Reshaping an antibody against a SnoaL-like protein

The site on this bacterial SnoaL-like domain-containing protein posed a problem of mixed chemistry. A helical stretch set acidic side chains among glycine, alanine and phenylalanine, while the neighbouring loops held an arginine amid prolines and other largely nonpolar residues. An antibody had to accommodate both signs of charge and fit the uncharged surface around them. All structures and outcomes described here were computed, and none was measured.

Target: MTLSRATMDRIMDEHFAFEMRDDVEGVLATLAEDVEHDIVGAPTGATEGREAARGFYEALFSDLADGRVTTIRRLYGDDFLIDESQWSGRAPGRPFGIAGGNRPLSFRLLHVVQFRPNGAIARENVWIDLAAIQQQLALG

Starting antibody Fv: VH: QVQLVQSGAEVKKPGASVKVSCKAFGYSFPYYDIHWVRQAPGQGLEWVGWIDPQFLTTRYAQKFQGRVTMTRDTSISTAYMELSRLRSDDTAVYYCARMRSKASYYLDSWGQGTMVTVSS VL: DIQMTQSPSSVSASVGDRVTIACQASQYIDNYLNWYQQRPGKAPQLLIYAASNLQSGVPSRFSGSGSGTDFTLTINSLQPEDFATYYCQQYYDEPVTFGGGTKLEIK

Structure prediction before any mutation:
Amino acid sequence: MTLSRATMDRIMDEHFAFEMRDDVEGVLATLAEDVEHDIVGAPTGATEGREAARGFYEALFSDLADGRVTTIRRLYGDDFLIDESQWSGRAPGRPFGIAGGNRPLSFRLLHVVQFRPNGAIARENVWIDLAAIQQQLALG
Amino acid sequence: QVQLVQSGAEVKKPGASVKVSCKAFGYSFPYYDIHWVRQAPGQGLEWVGWIDPQFLTTRYAQKFQGRVTMTRDTSISTAYMELSRLRSDDTAVYYCARMRSKASYYLDSWGQGTMVTVSS
Amino acid sequence: DIQMTQSPSSVSASVGDRVTIACQASQYIDNYLNWYQQRPGKAPQLLIYAASNLQSGVPSRFSGSGSGTDFTLTINSLQPEDFATYYCQQYYDEPVTFGGGTKLEIK
């Protein structure tokens, strides 16, 4: 049985809502226990399981503040969606290894999200506009 | 539970180098900075520097610049601090500590300390 | 570098006393200040973060206050295990710096 687009949208919107509230346990609850968490270009490479994801989100939420994600568009397959979106907020920490200085930050990102039949996120693959981040934070 | 376990005490002669290890347990090692702080006998705490294990970014206190190197091995969840050209005033207990939040710099878990004695 | 000055450098007190330890920054640091306790022969332990927040597991007799440049750590009703050295630490700017410490001794 394939998931409906409306169901995929609901799960993804919940996932983003937890992220925007810095709710680590809420985010993890949307993930499969054996989730593949793949931030493209991260030195750790793709990781497996909720505990690695916990570490990632705890660091992310300490690096970024006042975040808002706005979906630009979504594309759908039978068991996946692609979400094209814009993140905006501030960078008090070192997002993606780059000193933020508590400066405003805005960048485009892409999520490729694959679902289990029960709706749990089995794979979260993220592509970010790192060049935009580097340019904004390098200017001081 | 979060735990940091350091290598054992070292006795060194002036001019030598020492490498202290700090093995992490109970959390996803790459996502938290490791700070190194030393304490000479009877003295206060002195920050040496930190390493971001994910990105290999380091920052060292100015007085150690050129003599300290911080590295890590993520496959065994271990951070290292190497201090070269040792002097007698480098005699101290060297602590590693985990930084809970990069924005807040609070060191919520500390290793047991490694005594480094530099004597002729 | 931001210099952190603790006072007094040592204090003698009895079990049950109230003790206040001061920490002053050389420049404005908002509430970006932590307090650590170090018992003899042990590693430091975090007591208070962001000037006033108690770390999990720290007894409520400890409290922190202040912002800007002037901060205090207060210990109400001292217990035998509180005789230790206390350090403040700023994180407003790098390099991270500690105060010189305040040794709390039994009278």

Residues are numbered sequentially along each chain, not by an antibody scheme. Antibody residues are marked VH or VL, and unmarked residues belong to the target.

In the starting model, VH Asp33 and VH Asp52 formed salt bridges with Arg94, and VH Trp50 lay against it. CDR-H1 faced the helix, where VH Tyr31 covered Gly55, Phe56 and Ala59. In CDR-H3, VH Arg100 paired with Glu58 and VH Ala103 rested against Pro92.

The first trial made the substitutions VH S28L+D33E, and predicted affinity fell sharply. VH Ser28 had hydrogen-bonded to the backbone of Glu51, a bond that a leucine side chain cannot make. Glutamate kept the charge of VH Asp33 but added a carbon, which may have misplaced it relative to Arg94. The variant could not be placed reliably on the target, so both explanations remained conjecture. The starting antibody stayed as the working design.

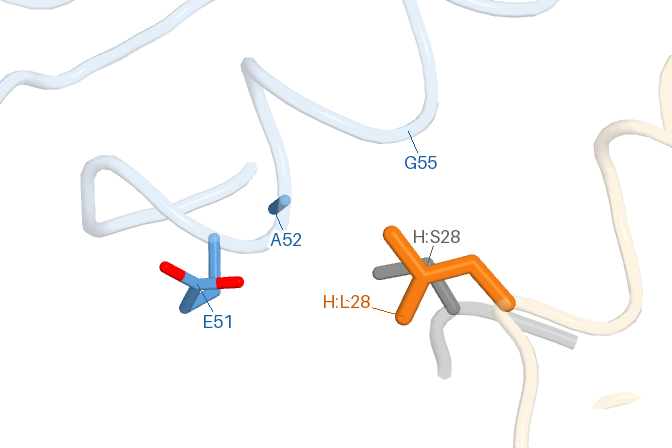
VH S28L is shown with the old side chain in gray, the new one in orange, and target residues Glu51, Ala52 and Gly55 in blue. Only one of the repeated predictions is pictured each time, with dashes for its possible hydrogen bonds; the description keeps to bonds found in a majority of the models.

With VH F55W+K102R, computed binding went up. In CDR-H2, VH Phe55 had lain against Pro43, Phe96 and Gly97, and the larger tryptophan also reached Ala42. VH Arg102, like the lysine before it, sat against the similarly charged Arg94, but it added a salt bridge to Asp63. Elsewhere, VH Tyr31 gained Ala52 and VH Gln54 lost Thr44. The broader ring, the new charge pair or both could have supplied the gain, and both substitutions entered the working design.

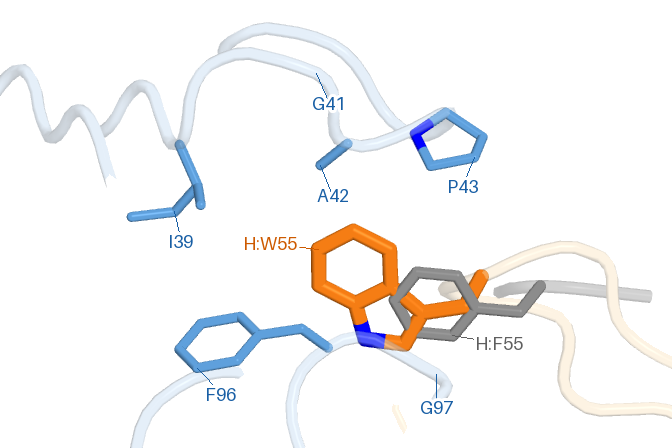
VH F55W is shown among target residues Ala42, Pro43, Phe96 and Gly97.

Next came VH W55L+T57N, which was expected to reduce affinity greatly. VH Leu55 still met Pro43 and Phe96 but gave up Ala42 and Gly97. VH Thr57 had only grazed Arg94 and Gly97, and asparagine grazed Gly97 alone. The lost tryptophan seemed the likelier cause, since a small branched side chain cannot span two loops as a flat double ring can. The working design was unchanged.

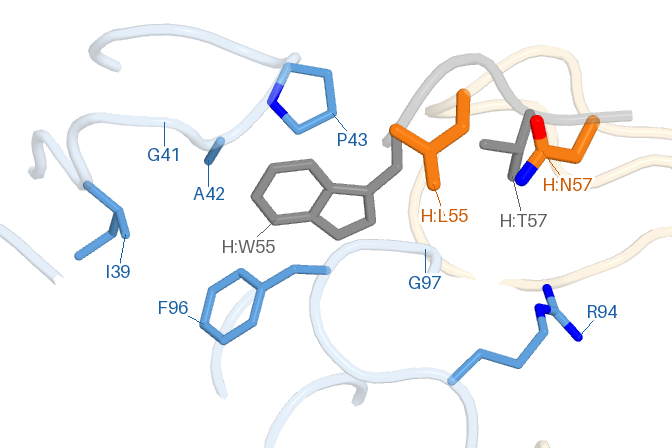
VH W55L+T57N is shown with target residues Ala42, Pro43, Arg94, Phe96 and Gly97.

The trial of VH W55L+R102Y sent computed binding far down. No dependable model of the complex emerged, so the new contacts were unknown. Besides giving up the tryptophan, this variant lacked the positive charge with which VH Arg102 had paired with Asp63. Leucine at VH 55 had now fared badly alongside two different substitutions, which strengthened the case for the large ring. Neither change was kept.

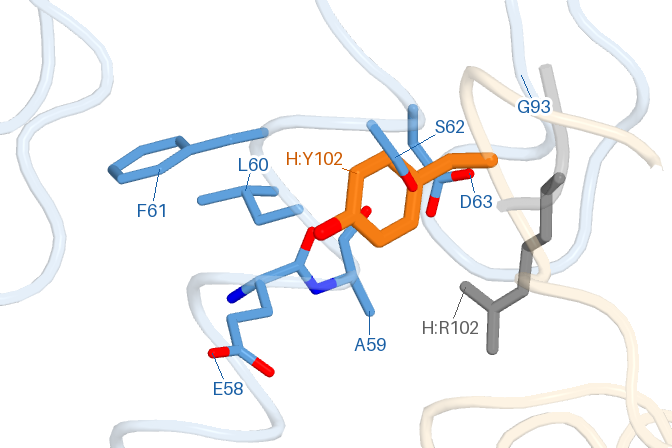
VH R102Y, with the variant laid onto the earlier design's pose, is shown near target residues Ser62, Asp63 and Gly93.

When VH D33S+Y105F was tried, predicted affinity fell. VH Ser33 made no lasting contact in place of the salt bridge to Arg94, and VH Asp52 lost its bridge to that arginine too, suggesting that the two aspartates worked as a unit. VH 105 had no stable contact as either tyrosine or phenylalanine, so the missing charge offered the simpler explanation. The pair was set aside.

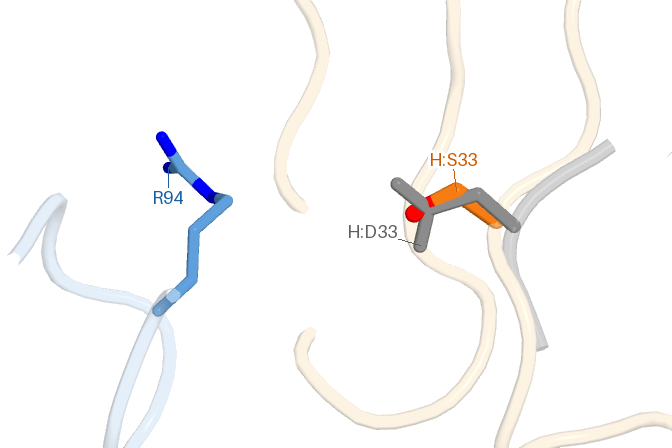
VH D33S is shown beside target residue Arg94.

The substitutions VH S28D+Y105V were expected to reduce affinity. In the working design, VH Ser28 now only skimmed the helix, whereas aspartate lay against Gly55 and hydrogen-bonded to its backbone. VH Val105 stayed out of steady contact. VH Asp52 drew closer to Arg94 and VH Arg102 to Gly93, while VH Tyr31 lost Ala52. These contacts did not readily explain the decline, though an acid near Glu51 and Glu58 may have been unfavorable. The working design stood.

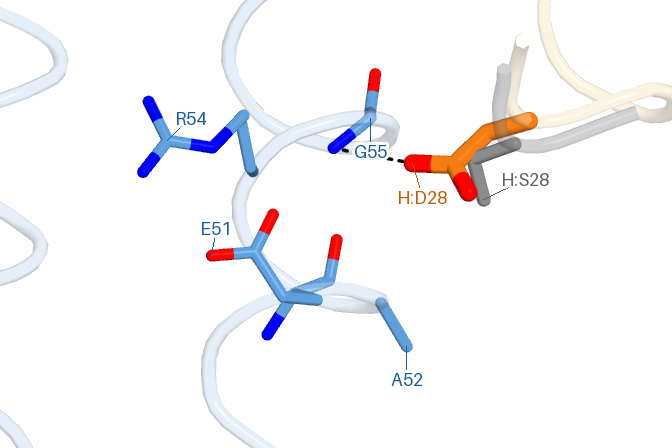
VH S28D is shown with target residues Glu51, Ala52, Arg54 and Gly55.

After VH Y31M+D52Q, computed binding went down. Methionine kept the contacts of VH Tyr31 with Gly55 and Phe56 but not Ala52, and VH Gln52 offered Arg94 a neutral hydrogen bond in place of a salt bridge. New contacts appeared, VH Tyr32 with Gly55, VH Gln54 with Thr44 and VH Trp55 with Gly41, but apparently did not make up for the lost ring or charge. Neither substitution was carried forward.

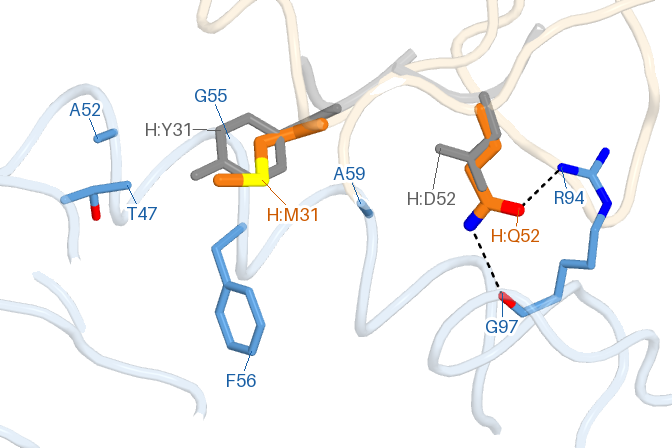
VH Y31M+D52Q is shown with target residues Ala52, Gly55, Phe56 and Arg94.

The next trial, VH Y31H+Y32D, lowered predicted affinity. The smaller ring of VH His31 met Gly55 and Phe56 but missed Ala52. VH Tyr32 had hydrogen-bonded to Glu58, whereas aspartate made no stable contact and may have been repelled by that glutamate. VH Arg100 regained its bridge to Glu58, VH Gln54 met Thr44 and VH Trp55 reached Ile39, yet the working design remained ahead.

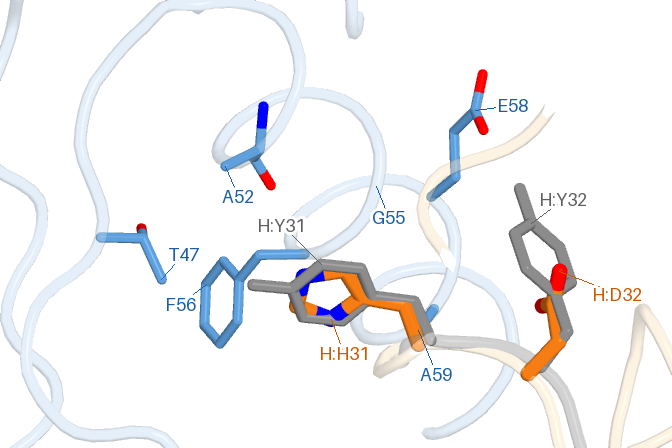
VH Y31H+Y32D is shown with target residues Ala52, Gly55, Phe56 and Glu58.

Combining VH S28T+Y31H brought computed binding down. VH Thr28 turned a marginal contact into a hydrogen bond with the Glu51 backbone. VH His31 kept Gly55 and Phe56 and exchanged the tyrosine's packing against Ala52 for a bond to its backbone. Polar groups must shed water to form such bonds, which may be why they brought no net benefit. The working design kept VH Tyr31 and VH Ser28.

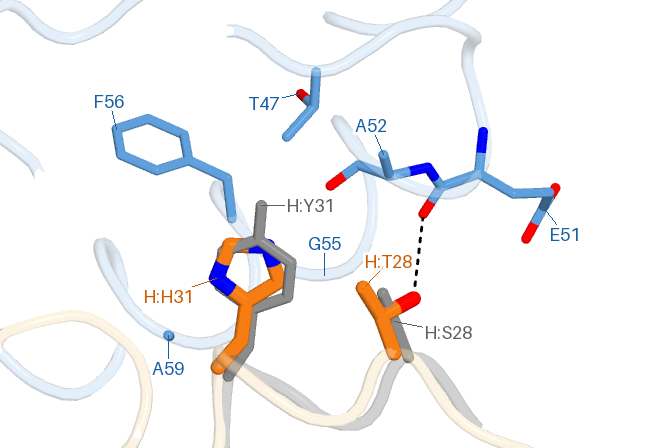
VH S28T+Y31H is shown with target residues Glu51, Ala52, Gly55 and Phe56.

The substitutions VH P30I+Y32F were expected to enhance affinity. VH Ile30 lay against Thr44, as proline had. VH Phe32, lacking the hydroxyl, lost the hydrogen bond to Glu58 and only brushed that residue and Gly55. The added contacts lay elsewhere: VH Gln54 met Ala42, VH Trp55 met Gly41 and VH Arg102 met Gly93. Removing the rigid proline or the hydroxyl may have let the antibody settle closer to the target's loops, but their effects could not be separated. Both joined the working design.

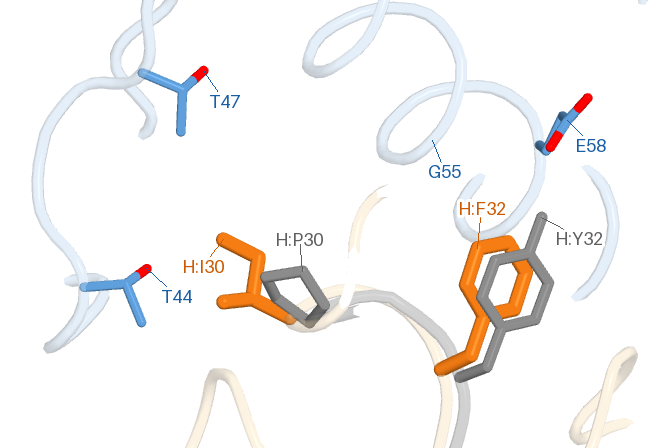
VH P30I+Y32F is shown with target residues Thr44, Thr47, Gly55 and Glu58.

With VH S28A+M99L, predicted affinity rose. Alanine at VH 28 skimmed Glu51, Ala52 and Gly55 just as serine had, neither residue at VH 99 held a contact with the target, and VH Tyr31 lost Ala52. The contacts did not account for the gain, which might have come from a change in the antibody's own loop packing. Both substitutions were carried forward.

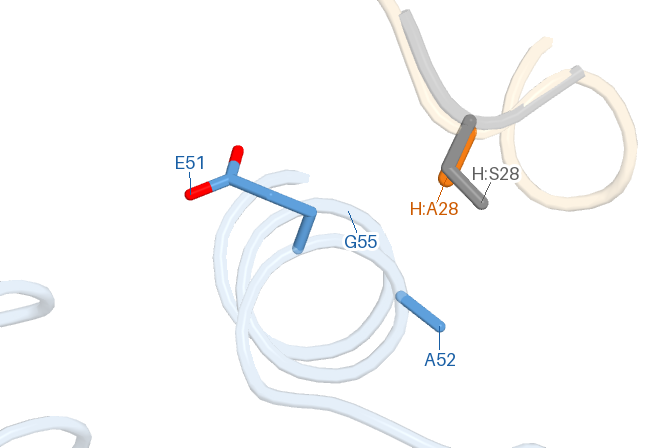
VH S28A is shown near target residues Glu51, Ala52 and Gly55.

Next, VH Q54F+R100G drove computed binding steeply down. VH Phe54 met Ala42, as glutamine had, so the extra bulk found no new partner. VH Arg100 had by then been only lightly in touch with Glu58 and Ser62, and glycine made no steady contact. VH Tyr31 recovered Ala52, while VH Phe32 lost the contact with Ala59 that it had in the working design. These small shifts poorly explained so large a drop, and the pair was dropped.

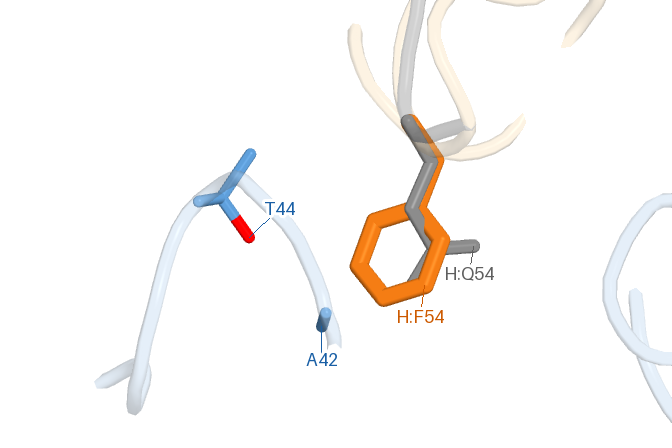
VH Q54F is shown beside target residues Ala42 and Thr44.

The trial of VH Y31K+S101D produced a large fall in predicted affinity. VH Tyr31 had covered Gly55 and Phe56, and VH Ser101 had just reached Ser62. The variant had no trustworthy placement on the target. Plausibly, lysine suited the uncharged patch poorly, or aspartate came too near the helix's acidic residues. The working design was retained.

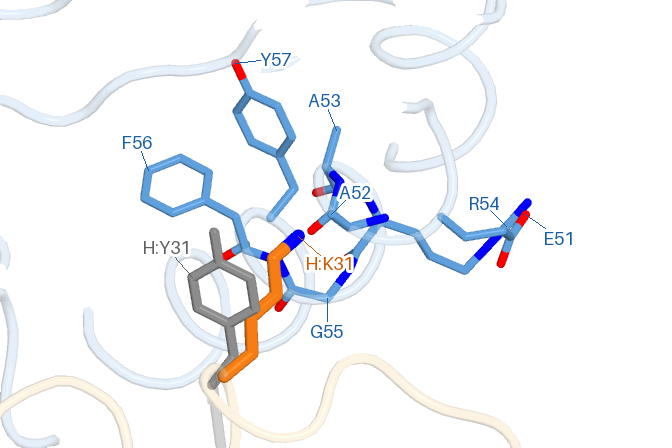
VH Y31K, with the variant laid onto the earlier design's pose, is shown near target residues Ala52, Arg54, Gly55 and Phe56.

With VH R100G + VL D93S, computed binding stayed about level. Glycine again gave up the light contacts with Glu58 and Ser62, and VH Phe32 again lost Ala59. VL 93 had no stable contact before or after. VH Arg100 therefore looked dispensable, which pointed to VH Q54F as the likelier cause of the earlier drop, although neither was tested alone. The working design did not change.

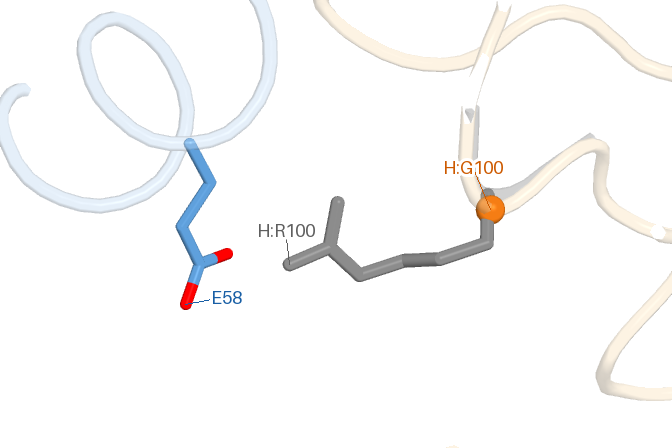
VH R100G is shown near target residue Glu58.

The substitutions VH A28Y+F32Y were expected to reduce affinity. VH Tyr28 pressed against Thr47, Glu51 and Ala52, where alanine had hardly reached the target. VH Tyr32 restored the hydrogen bond to Glu58 in place of the contact with Ala59, and VH Tyr31 regained Ala52. Added contacts again failed to signal improvement, perhaps because the bulk or the hydroxyl disturbed how CDR-H1 sat on the helix. Neither was adopted.

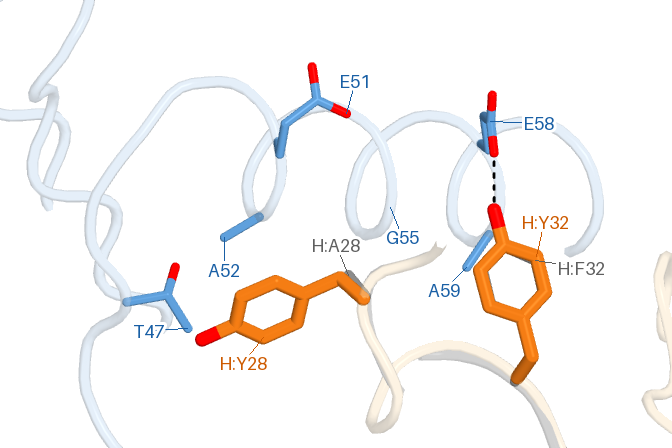
VH A28Y+F32Y is shown with target residues Thr47, Glu51, Ala52, Glu58 and Ala59.

The best design overall carried VH S28A+P30I+Y32F+F55W+M99L+K102R. Its computed binding was far above that of the starting antibody, and its interface was modelled with confidence.

Final design: VH: QVQLVQSGAEVKKPGASVKVSCKAFGYAFIYFDIHWVRQAPGQGLEWVGWIDPQWLTTRYAQKFQGRVTMTRDTSISTAYMELSRLRSDDTAVYYCARLRSRASYYLDSWGQGTMVTVSS VL: DIQMTQSPSSVSASVGDRVTIACQASQYIDNYLNWYQQRPGKAPQLLIYAASNLQSGVPSRFSGSGSGTDFTLTINSLQPEDFATYYCQQYYDEPVTFGGGTKLEIK

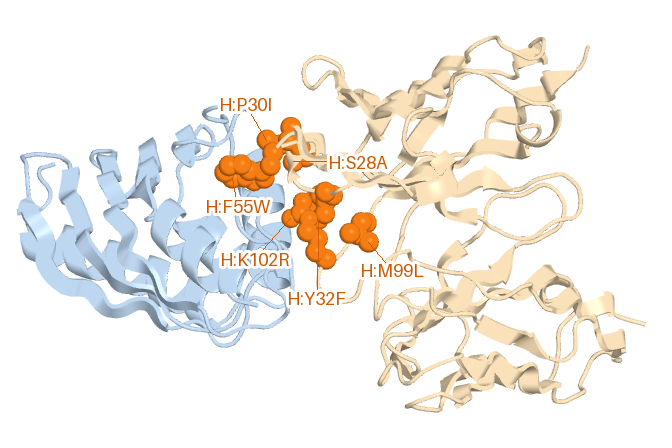
The whole final complex is shown with the target in pale blue, the antibody in pale orange, and the side chains that differ from the start as orange spheres.

For this target, the predictions favored an interface carried by VH. Arg94 was best met by aspartates at VH 33 and 52, with VH Trp50 alongside. The loop surface of Gly41, Ala42, Pro43, Phe96 and Gly97 suited a broad aromatic ring, tryptophan at VH 55. Arginine at VH 102 supplied a positive charge for Asp63, next to VH Ala103 against Pro92. In CDR-H1, the favored combination was tyrosine at VH 31 over Gly55 and Phe56, phenylalanine at VH 32 by Ala59, isoleucine at VH 30 by Thr44, and a small residue at VH 28.

The predictions disfavored variants that shrank VH 55, altered either aspartate, replaced VH Tyr31, put bulky rings at VH 28 or 54, or added acids facing the helix. Because substitutions came in pairs, these preferences remained inferences about individual positions. Extra hydrogen bonds to the helix were no guide to higher predicted affinity, which went instead with broad nonpolar coverage and well-placed charge pairs.